Engineer: A lysine on one strand of the target stands out, a positive charge at the center of the site. The target is a DsrE family protein from Weissella soli, possibly a single domain of it: MDVIFHIDETIKWPTVLSNLKHMNEWYKQTGTTGTIELLINGEAVEQAMKASDVNFTEMIDRNIKIAVCQNSLDQRQIAKEDLKDAVSLVVPSGVVELAIKQQQGYSYIKP

The binder is a nanobody, which starts as: QVQLVESGGGLVQAGGSLRLSCAASGSIFGIYQSGWYRQAPGKQRELVAVILSRGSTIYADSVEGRSTISSDNAKNTVYLQLSSLKPEDTAVYYCNAFVEYAGYPGLYEDYWGQGTQVTVSS

Computed backbone of the complex, before any changes:
Amino acid sequence: MDVIFHIDETIKWPTVLSNLKHMNEWYKQTGTTGTIELLINGEAVEQAMKASDVNFTEMIDRNIKIAVCQNSLDQRQIAKEDLKDAVSLVVPSGVVELAIKQQQGYSYIKP
Amino acid sequence: QVQLVESGGGLVQAGGSLRLSCAASGSIFGIYQSGWYRQAPGKQRELVAVILSRGSTIYADSVEGRSTISSDNAKNTVYLQLSSLKPEDTAVYYCNAFVEYAGYPGLYEDYWGQGTQVTVSS
Repeated sequence: MDVIFHIDETIKWPTVLSNLKHMNEWYKQTGTTGTIELLINGEAVEQAMKASDVNFTEMIDRNIKIAVCQNSLDQRQIAKEDLKDAVSLVVPSGVVELAIKQQQGYSYIKP
Repeated sequence: QVQLVESGGGLVQAGGSLRLSCAASGSIFGIYQSGWYRQAPGKQRELVAVILSRGSTIYADSVEGRSTISSDNAKNTVYLQLSSLKPEDTAVYYCNAFVEYAGYPGLYEDYWGQGTQVTVSS
């Protein structure tokens, strides 16, 4: 089962992190396999910066793939070099990534 | 189509060493993140080591100081060197890679190998 989580608002980080943790726990408990991806766009890209205190390490431990929208970075003048090392990739457009993954059979989840 | 194939597992004495290899084949433009996870009987899969997309590495506490992850991008291959092996390291070791598919630019997918058994005897 492949899932893509979406965050675009800074206030949602505690909820999104909790839901990602619970989804990963459910995968482990049930023996479910598949990709868990988090797509970050909008203002939420600010917490993907090295300077942010939001901790991405647990997502790496759980093999959650972290994608950040390039357009959202450009709008905020954030350089790729300033992103946390945990960011798996920077995609050209967040909404296009969401559309492509749903076409590939990913379940879309926006907490 | 991308496939990951692990090799280098087997039976080893406690205190010994192994080098695991994971070769990625298929239409690959690039590997953006790769690593090794392991699952012991009756336990959940856990991280062993990962190379992040920007080149830094993370190791699980249980193998830190006893393991080295590396990659050869020209061969699309990821290696895990394990040393000072303990019976607790007995598990199936899985390679994982986050890959951009060359036949479809912008398609990024997470791939898993079939696993290789590592058995550490006392």

What surrounds that lysine?

Analyst: With each chain numbered sequentially, not by an antibody scheme, it is target Lys65. The site also includes Thr35 and Leu89 on strands, Asn63, Asp85 and Ser88 in loops, and Ile60, Ile100 and Gln104 in helices. All structures and outcomes here are computed predictions, not laboratory measurements. Each round makes substitutions in the incumbent, the best nanobody so far, and is judged against it.

Engineer: We begin in CDR1 with Tyr32→Lys and Gln33→Lys. Tyr32 grazes target Ser88, and Gln33 hydrogen-bonds to it. How does the pair fare?

Analyst: It is computed to be unfavorable, and no reliable pose emerges. Lys33 would bring a positive charge near target Lys65, so repulsion is plausible, though this round cannot separate the substitutions.

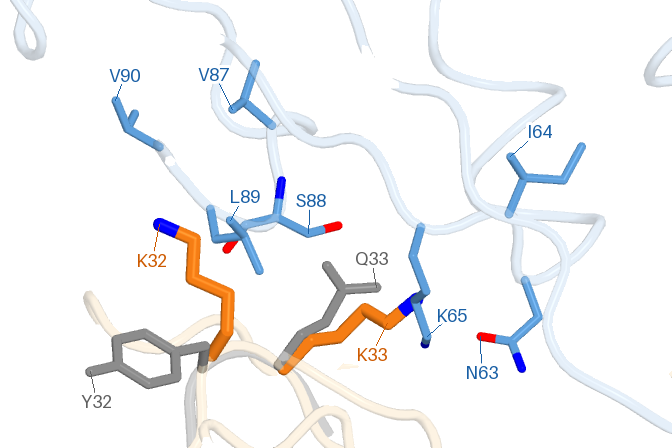
Gln33→Lys and Tyr32→Lys are overlaid on the earlier pose near target Lys65, Ser88 and Leu89, with old side chains gray, new ones orange and target residues blue. In every panel, a dashed line is a polar contact in that particular model; only those that persist from model to model count as bonds in the text.

Engineer: What about Ser53→Arg in CDR2, with Leu107→Pro and Asp110→Glu in CDR3? Ser53 hydrogen-bonds to the backbone of target Val87 and Ser88, and Leu107 rests on target Gln104. Asp110 lies against target Thr35 and forms a salt bridge with Lys65.

Analyst: The calculation disfavors the set and leaves its placement uncertain. Arginine may crowd a spot that suits serine, proline may distort the loop, and glutamate may overreach. Any of these could be responsible.

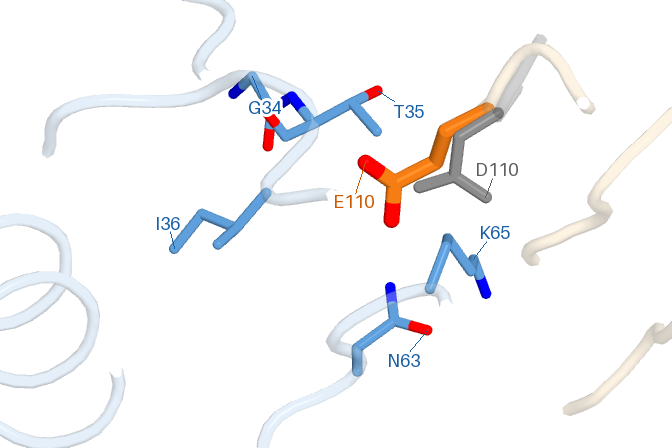
Asp110→Glu is overlaid on the earlier pose beside target Thr35, Asn63 and Lys65.

Engineer: Now Tyr32→Gly and Leu107→Phe, changing the residues that brush target Ser88 and lean on target Gln104?

Analyst: Together they are computed to be unfavorable, with no dependable pose. Glycine could loosen CDR1, or the phenyl ring could fit poorly, but neither is tested alone.

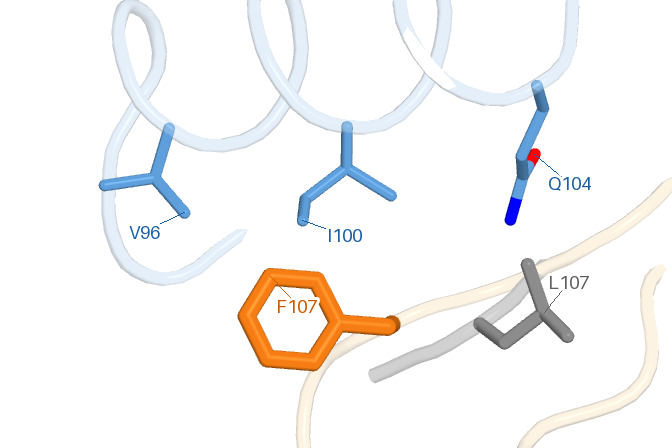
Leu107→Phe is shown with target Val96, Ile100 and Gln104.

Engineer: Leu52 in CDR2 sits against target Ile60 and Asp85. What does Leu52→Thr do?

Analyst: It is computed to be about neutral, so the starting design stays. The pose is too uncertain to say how the smaller, more polar side chain sits.

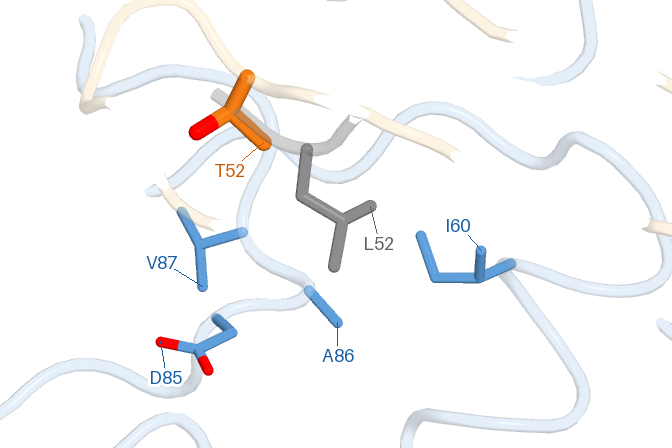
Leu52→Thr is shown near target Ile60 and Asp85.

Engineer: And Tyr32→Lys by itself, replacing the ring that skims target Ser88?

Analyst: This is favored by the calculation and becomes the incumbent. Lys32 lies against target Leu89, probably using its long hydrocarbon stem to cover the leucine. That also points to Lys33 as the trouble in the first round.

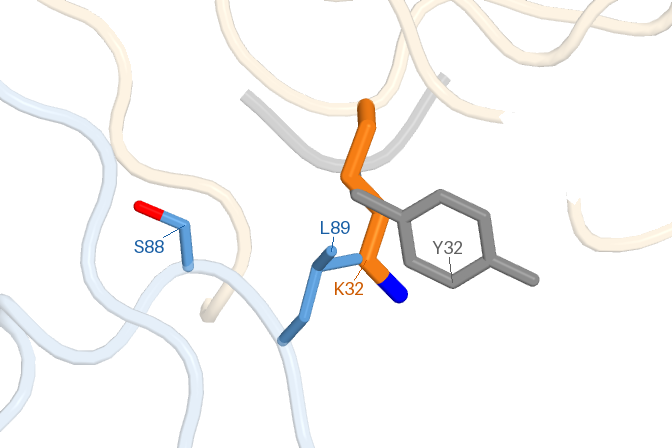
Tyr32→Lys is shown beside target Ser88 and Leu89.

Engineer: In this incumbent, Asp110 touches target Thr35, hydrogen-bonds to Asn63 and pairs with the charge of Lys65. What happens with Asp110→Asn?

Analyst: It is computed to be strongly unfavorable, and the nanobody has no clear placement. Asparagine keeps the shape but drops the charge, which suggests that this design depends on its salt bridge to target Lys65.

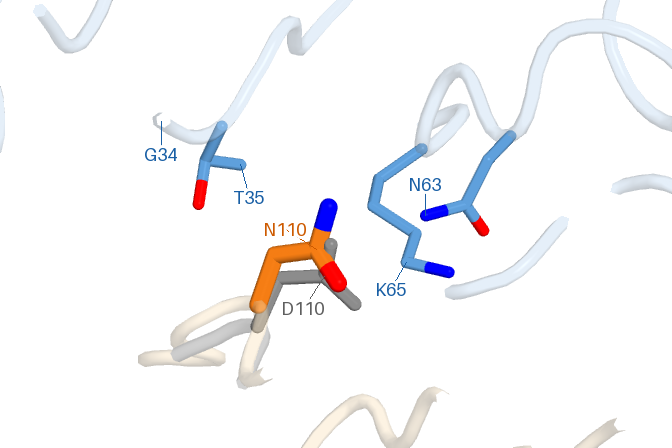
Asp110→Asn is overlaid on the earlier pose near target Thr35, Asn63 and Lys65.

Engineer: Tyr108 in CDR3 covers target Leu89. How does Tyr108→His compare?

Analyst: The calculation finds little difference, and Tyr108 stays. Histidine still rests on target Leu89, so a smaller ring appears adequate. Elsewhere, the nanobody's Arg54 stops packing against target Asp85.

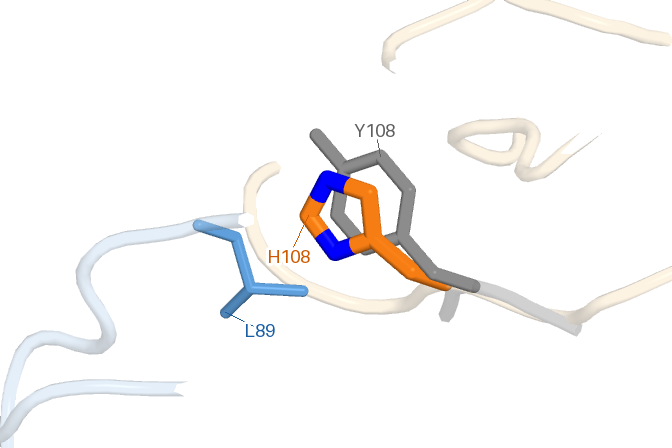
Tyr108→His is shown with target Leu89.

Engineer: Leu107 now makes only glancing contact with target Gln104. What of Leu107→Thr?

Analyst: That is computed to be neutral and is not kept. Threonine touches target Gln104 just as lightly, so there is probably little contact to lose.

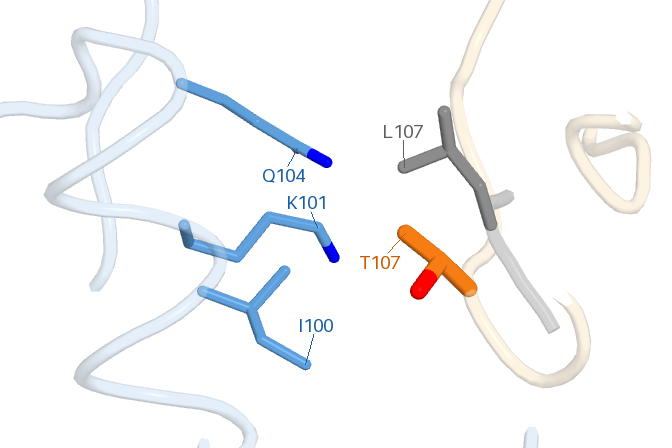
Leu107→Thr is shown near target Ile100, Lys101 and Gln104.

Engineer: Suppose Ile28→Val comes with Asp110→Asn. Ile28 in CDR1 has no lasting target contact, while Asp110 meets target Thr35, Asn63 and Lys65.

Analyst: The pair is heavily disfavored by the calculation and yields no trustworthy pose. It resembles Asp110→Asn alone, so the missing salt bridge is the likely cause, and Val28 offers no rescue.

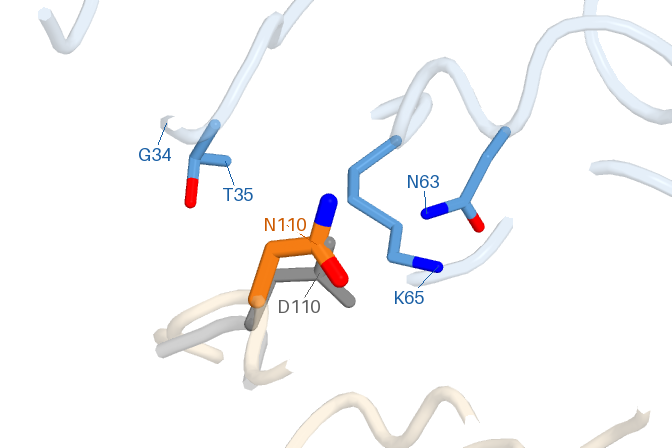
Asp110→Asn, from the variant also carrying Ile28→Val, is overlaid on the earlier pose by target Thr35, Asn63 and Lys65.

Engineer: Next come Lys32→Asn, Gln33→Glu and Tyr104→Arg. Lys32 lies on target Leu89, Gln33 hydrogen-bonds to target Ser88, and Tyr104 in CDR3 has no consistent partner. What is the verdict?

Analyst: The combination is computed to be favorable, and all three carry forward. Glu33 forms a salt bridge with target Lys65 while hydrogen-bonding to Ser88 and packing against it. Asn32 grazes target Ser88 and Leu89, Arg104 brushes target Gln104, and the nanobody's Asn96 loses its hydrogen bond to Lys65. The new charge pair is an appealing explanation, but no variant isolates it.

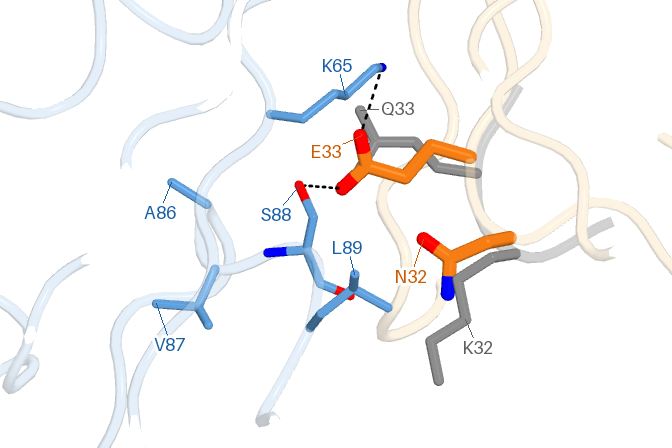
Gln33→Glu and Lys32→Asn are shown with target Lys65, Ser88 and Leu89.

Engineer: Then Asn32→Ser, at a residue only lightly touching target Ser88 and Leu89?

Analyst: The calculation disfavors it sharply and gives no settled pose. Such faint contacts do not explain so large a loss. Serine may be too short to reach the target or support the loop, but that is conjecture.

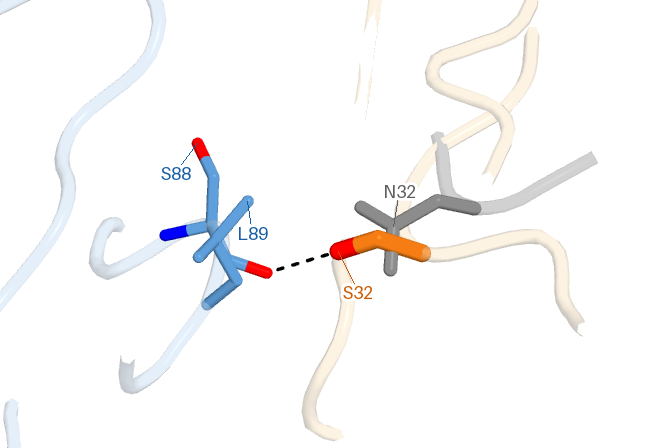
Asn32→Ser is shown near target Ser88 and Leu89.

Engineer: Consider Gly30→Arg with Asp110→Asn. Gly30 in CDR1 makes no regular contact, and Asp110 still engages target Thr35 and Asn63 and forms its salt bridge with Lys65.

Analyst: This pair is favored by the calculation and makes the new incumbent. Asn110 gives up the salt bridge but keeps the packing on target Thr35 and Lys65 and the hydrogen bond to Asn63. Arg30 finds no stable partner.

Unlike the earlier Asn110 variants, this one has Glu33 to pair with target Lys65, which plausibly makes the charge at 110 dispensable. The gain itself cannot be assigned to either substitution.

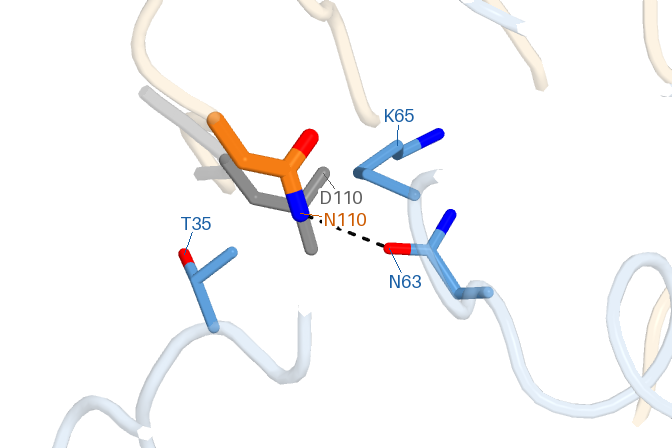
Asp110→Asn is shown with target Thr35, Asn63 and Lys65.

Engineer: Phe98 in CDR3 spans target Lys65, Ser88 and Leu89. How is Phe98→Val judged?

Analyst: It is computed to be very unfavorable. Valine still meets target Lys65 and Leu89 but misses Ser88. Glu33 also stops packing on Ser88, Asn110 loses its hydrogen bond to target Asn63, and framework Arg45 loses a backbone hydrogen bond to target Lys28. The broad ring seems to fill the center and keep its neighbors seated.

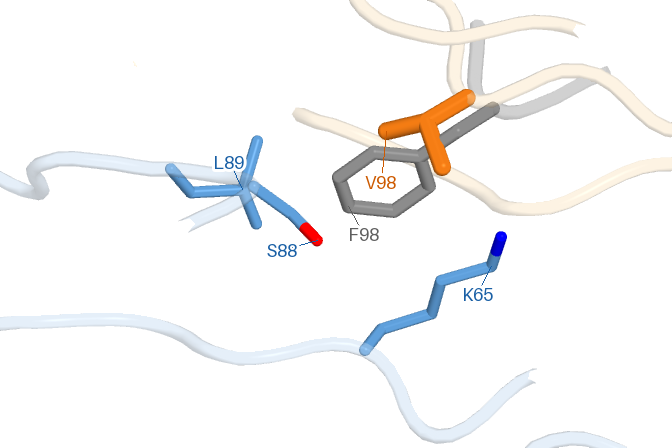
Phe98→Val is shown against target Lys65, Ser88 and Leu89.

Engineer: And Leu107→Tyr? At this point the leucine just reaches target Ile100 and Gln104.

Analyst: The calculation favors it, so Tyr107 joins the incumbent. It packs against target Ile100, and the longer ring probably covers hydrophobic surface that leucine only skims. The gain comes even though the nanobody's Glu109 moves near target Asp2, a like charge. Phenylalanine's earlier showing is no clean comparison, since it came with Gly32.

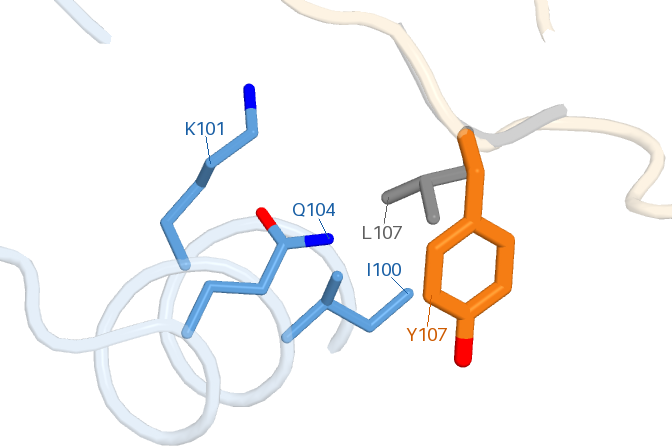
Leu107→Tyr is shown with target Ile100, Lys101 and Gln104.

Engineer: Take Arg54→Asp, Tyr107→Arg and Glu109→Phe together. Arg54 in CDR2 lies on target Leu83, hydrogen-bonds to the backbone of Leu83 and Lys84, and forms a salt bridge with Asp85. Tyr107 covers target Ile100. Glu109 sits near target Asp2 and hydrogen-bonds to target Tyr106.

Analyst: They are computed to be unfavorable by a wide margin, with no credible pose. Asp54 would put a negative charge beside target Asp85, and Arg107 would replace the ring on Ile100. Both are suspects, and any benefit from removing the charge at 109 is hidden.

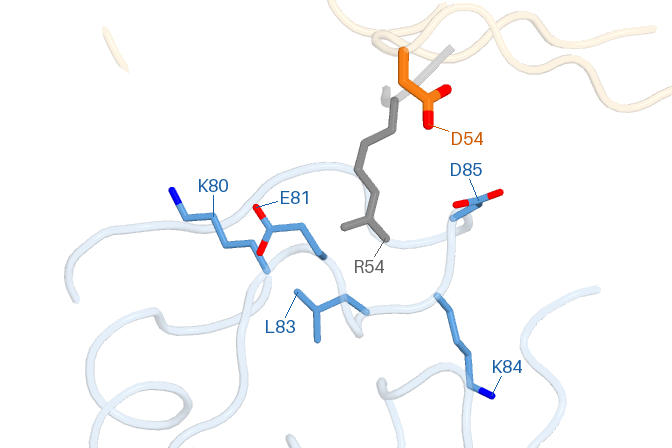
Arg54→Asp is overlaid on the earlier pose near target Leu83, Lys84 and Asp85.

Engineer: Asn96, at the base of CDR3, now hydrogen-bonds to target Asn63. What follows from Asn96→Thr?

Analyst: The computed result is essentially unchanged, and Asn96 stays. Threonine keeps that bond, although the nanobody's Tyr37 and Asn110 lose theirs to Asn63. This polar cluster seems to tolerate some rearrangement.

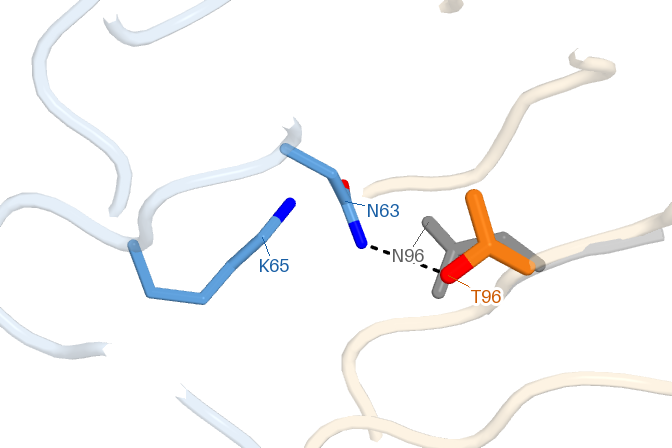
Asn96→Thr is shown beside target Asn63 and Lys65.

Engineer: What about Leu52→Ile with Tyr108→Asp? Leu52 contacts target Ile60 and Asp85, and Tyr108 lies over target Leu89.

Analyst: The calculation strongly disfavors them. The pose shifts, and Ile52 only grazes target Ile60. Asp108 still touches target Leu89 and forms a salt bridge with Lys65, but Glu33 loses its own bridge and its hydrogen bond to Ser88. Asn32 also loses a hydrogen bond it has by now made to the Ser88 backbone.

New packing by Arg54, Phe98 and Arg104, on target Asp85, Thr35 and Ile100 respectively, does not compensate. Asp108 may compete with Glu33 for the lysine, though Ile52 could share the blame.

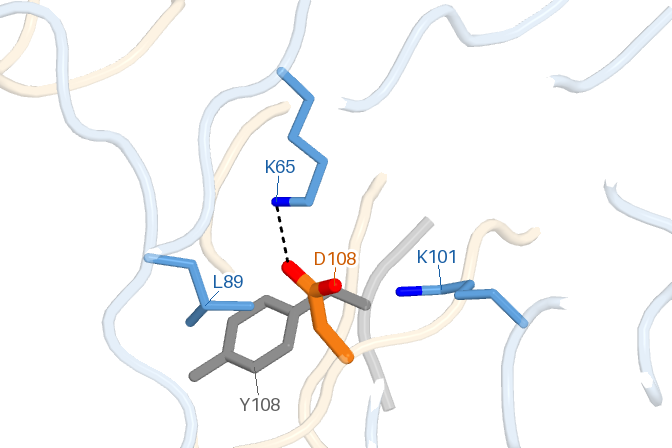
Tyr108→Asp is shown with target Lys65, Leu89 and Lys101.

Engineer: Tyr101 in CDR3 has no persistent contact with the target. What does Tyr101→Leu do?

Analyst: It is computed to be neutral, leaving the incumbent in place. Leucine finds no partner either. Glu109 loses both its closeness to target Asp2 and its hydrogen bond to target Tyr106, changes that may offset each other.

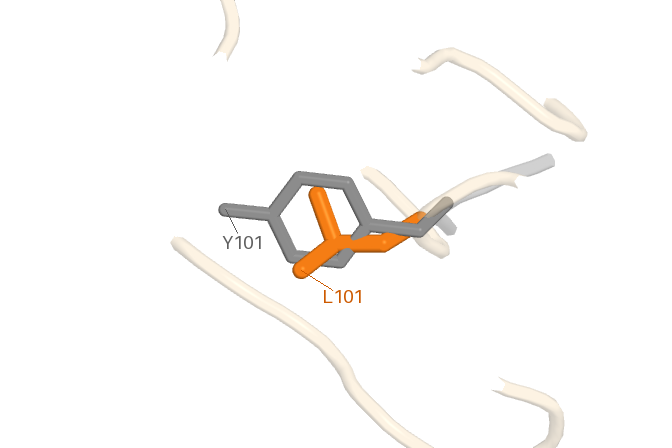
Tyr101→Leu is shown, with no target residue close enough to draw.

Engineer: Which design comes out best overall?

Analyst: The one carrying Gly30→Arg, Tyr32→Asn, Gln33→Glu, Tyr104→Arg, Leu107→Tyr and Asp110→Asn. It is computed to be far more favorable than the start, with a confidently predicted interface. Its sequence is: QVQLVESGGGLVQAGGSLRLSCAASGSIFRINESGWYRQAPGKQRELVAVILSRGSTIYADSVEGRSTISSDNAKNTVYLQLSSLKPEDTAVYYCNAFVEYAGRPGYYENYWGQGTQVTVSS

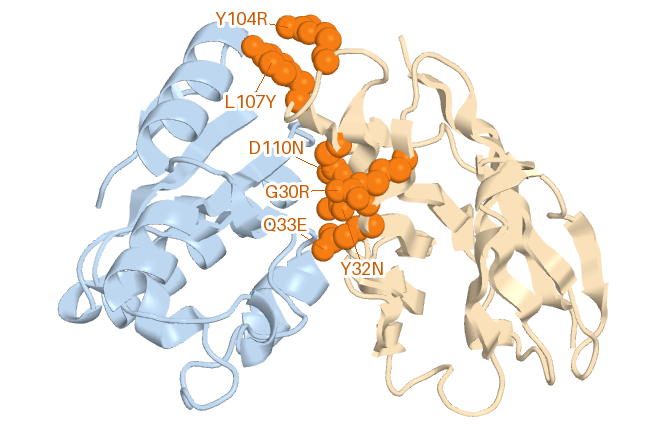
The final complex is shown with the target pale blue, the binder pale orange and side chains that differ from the start as orange spheres.

Engineer: So what does this target want from a binder?

Analyst: The predictions favor an acidic partner for target Lys65, here Glu33, which also bonds to Ser88. With that in place, a neutral amide at 110 can serve target Thr35 and Asn63. They favor rings on the hydrophobic surfaces: Phe98 across target Lys65, Ser88 and Leu89, tyrosine or histidine at 108 on Leu89, and Tyr107 on Ile100. In this design, position 32 does much better with asparagine than serine.

The rest of the modelled interface rests on retained residues whose individual value is less tested. Arg54 and Ser56 supply a positive charge and a hydroxyl for target Asp85, and little Ser53 meets the Val87 backbone. Leu47, Leu52 and Ile58 give target Ile60 hydrophobic cover, while Tyr37, Asn96 and Trp112 surround target Asn63.

The predictions argue against leaving target Lys65 without an acid, putting lysine at 33, or shrinking Phe98. More tentatively, since those substitutions come in groups, they argue against an acid at 54 facing target Asp85, or one at 108 competing with Glu33.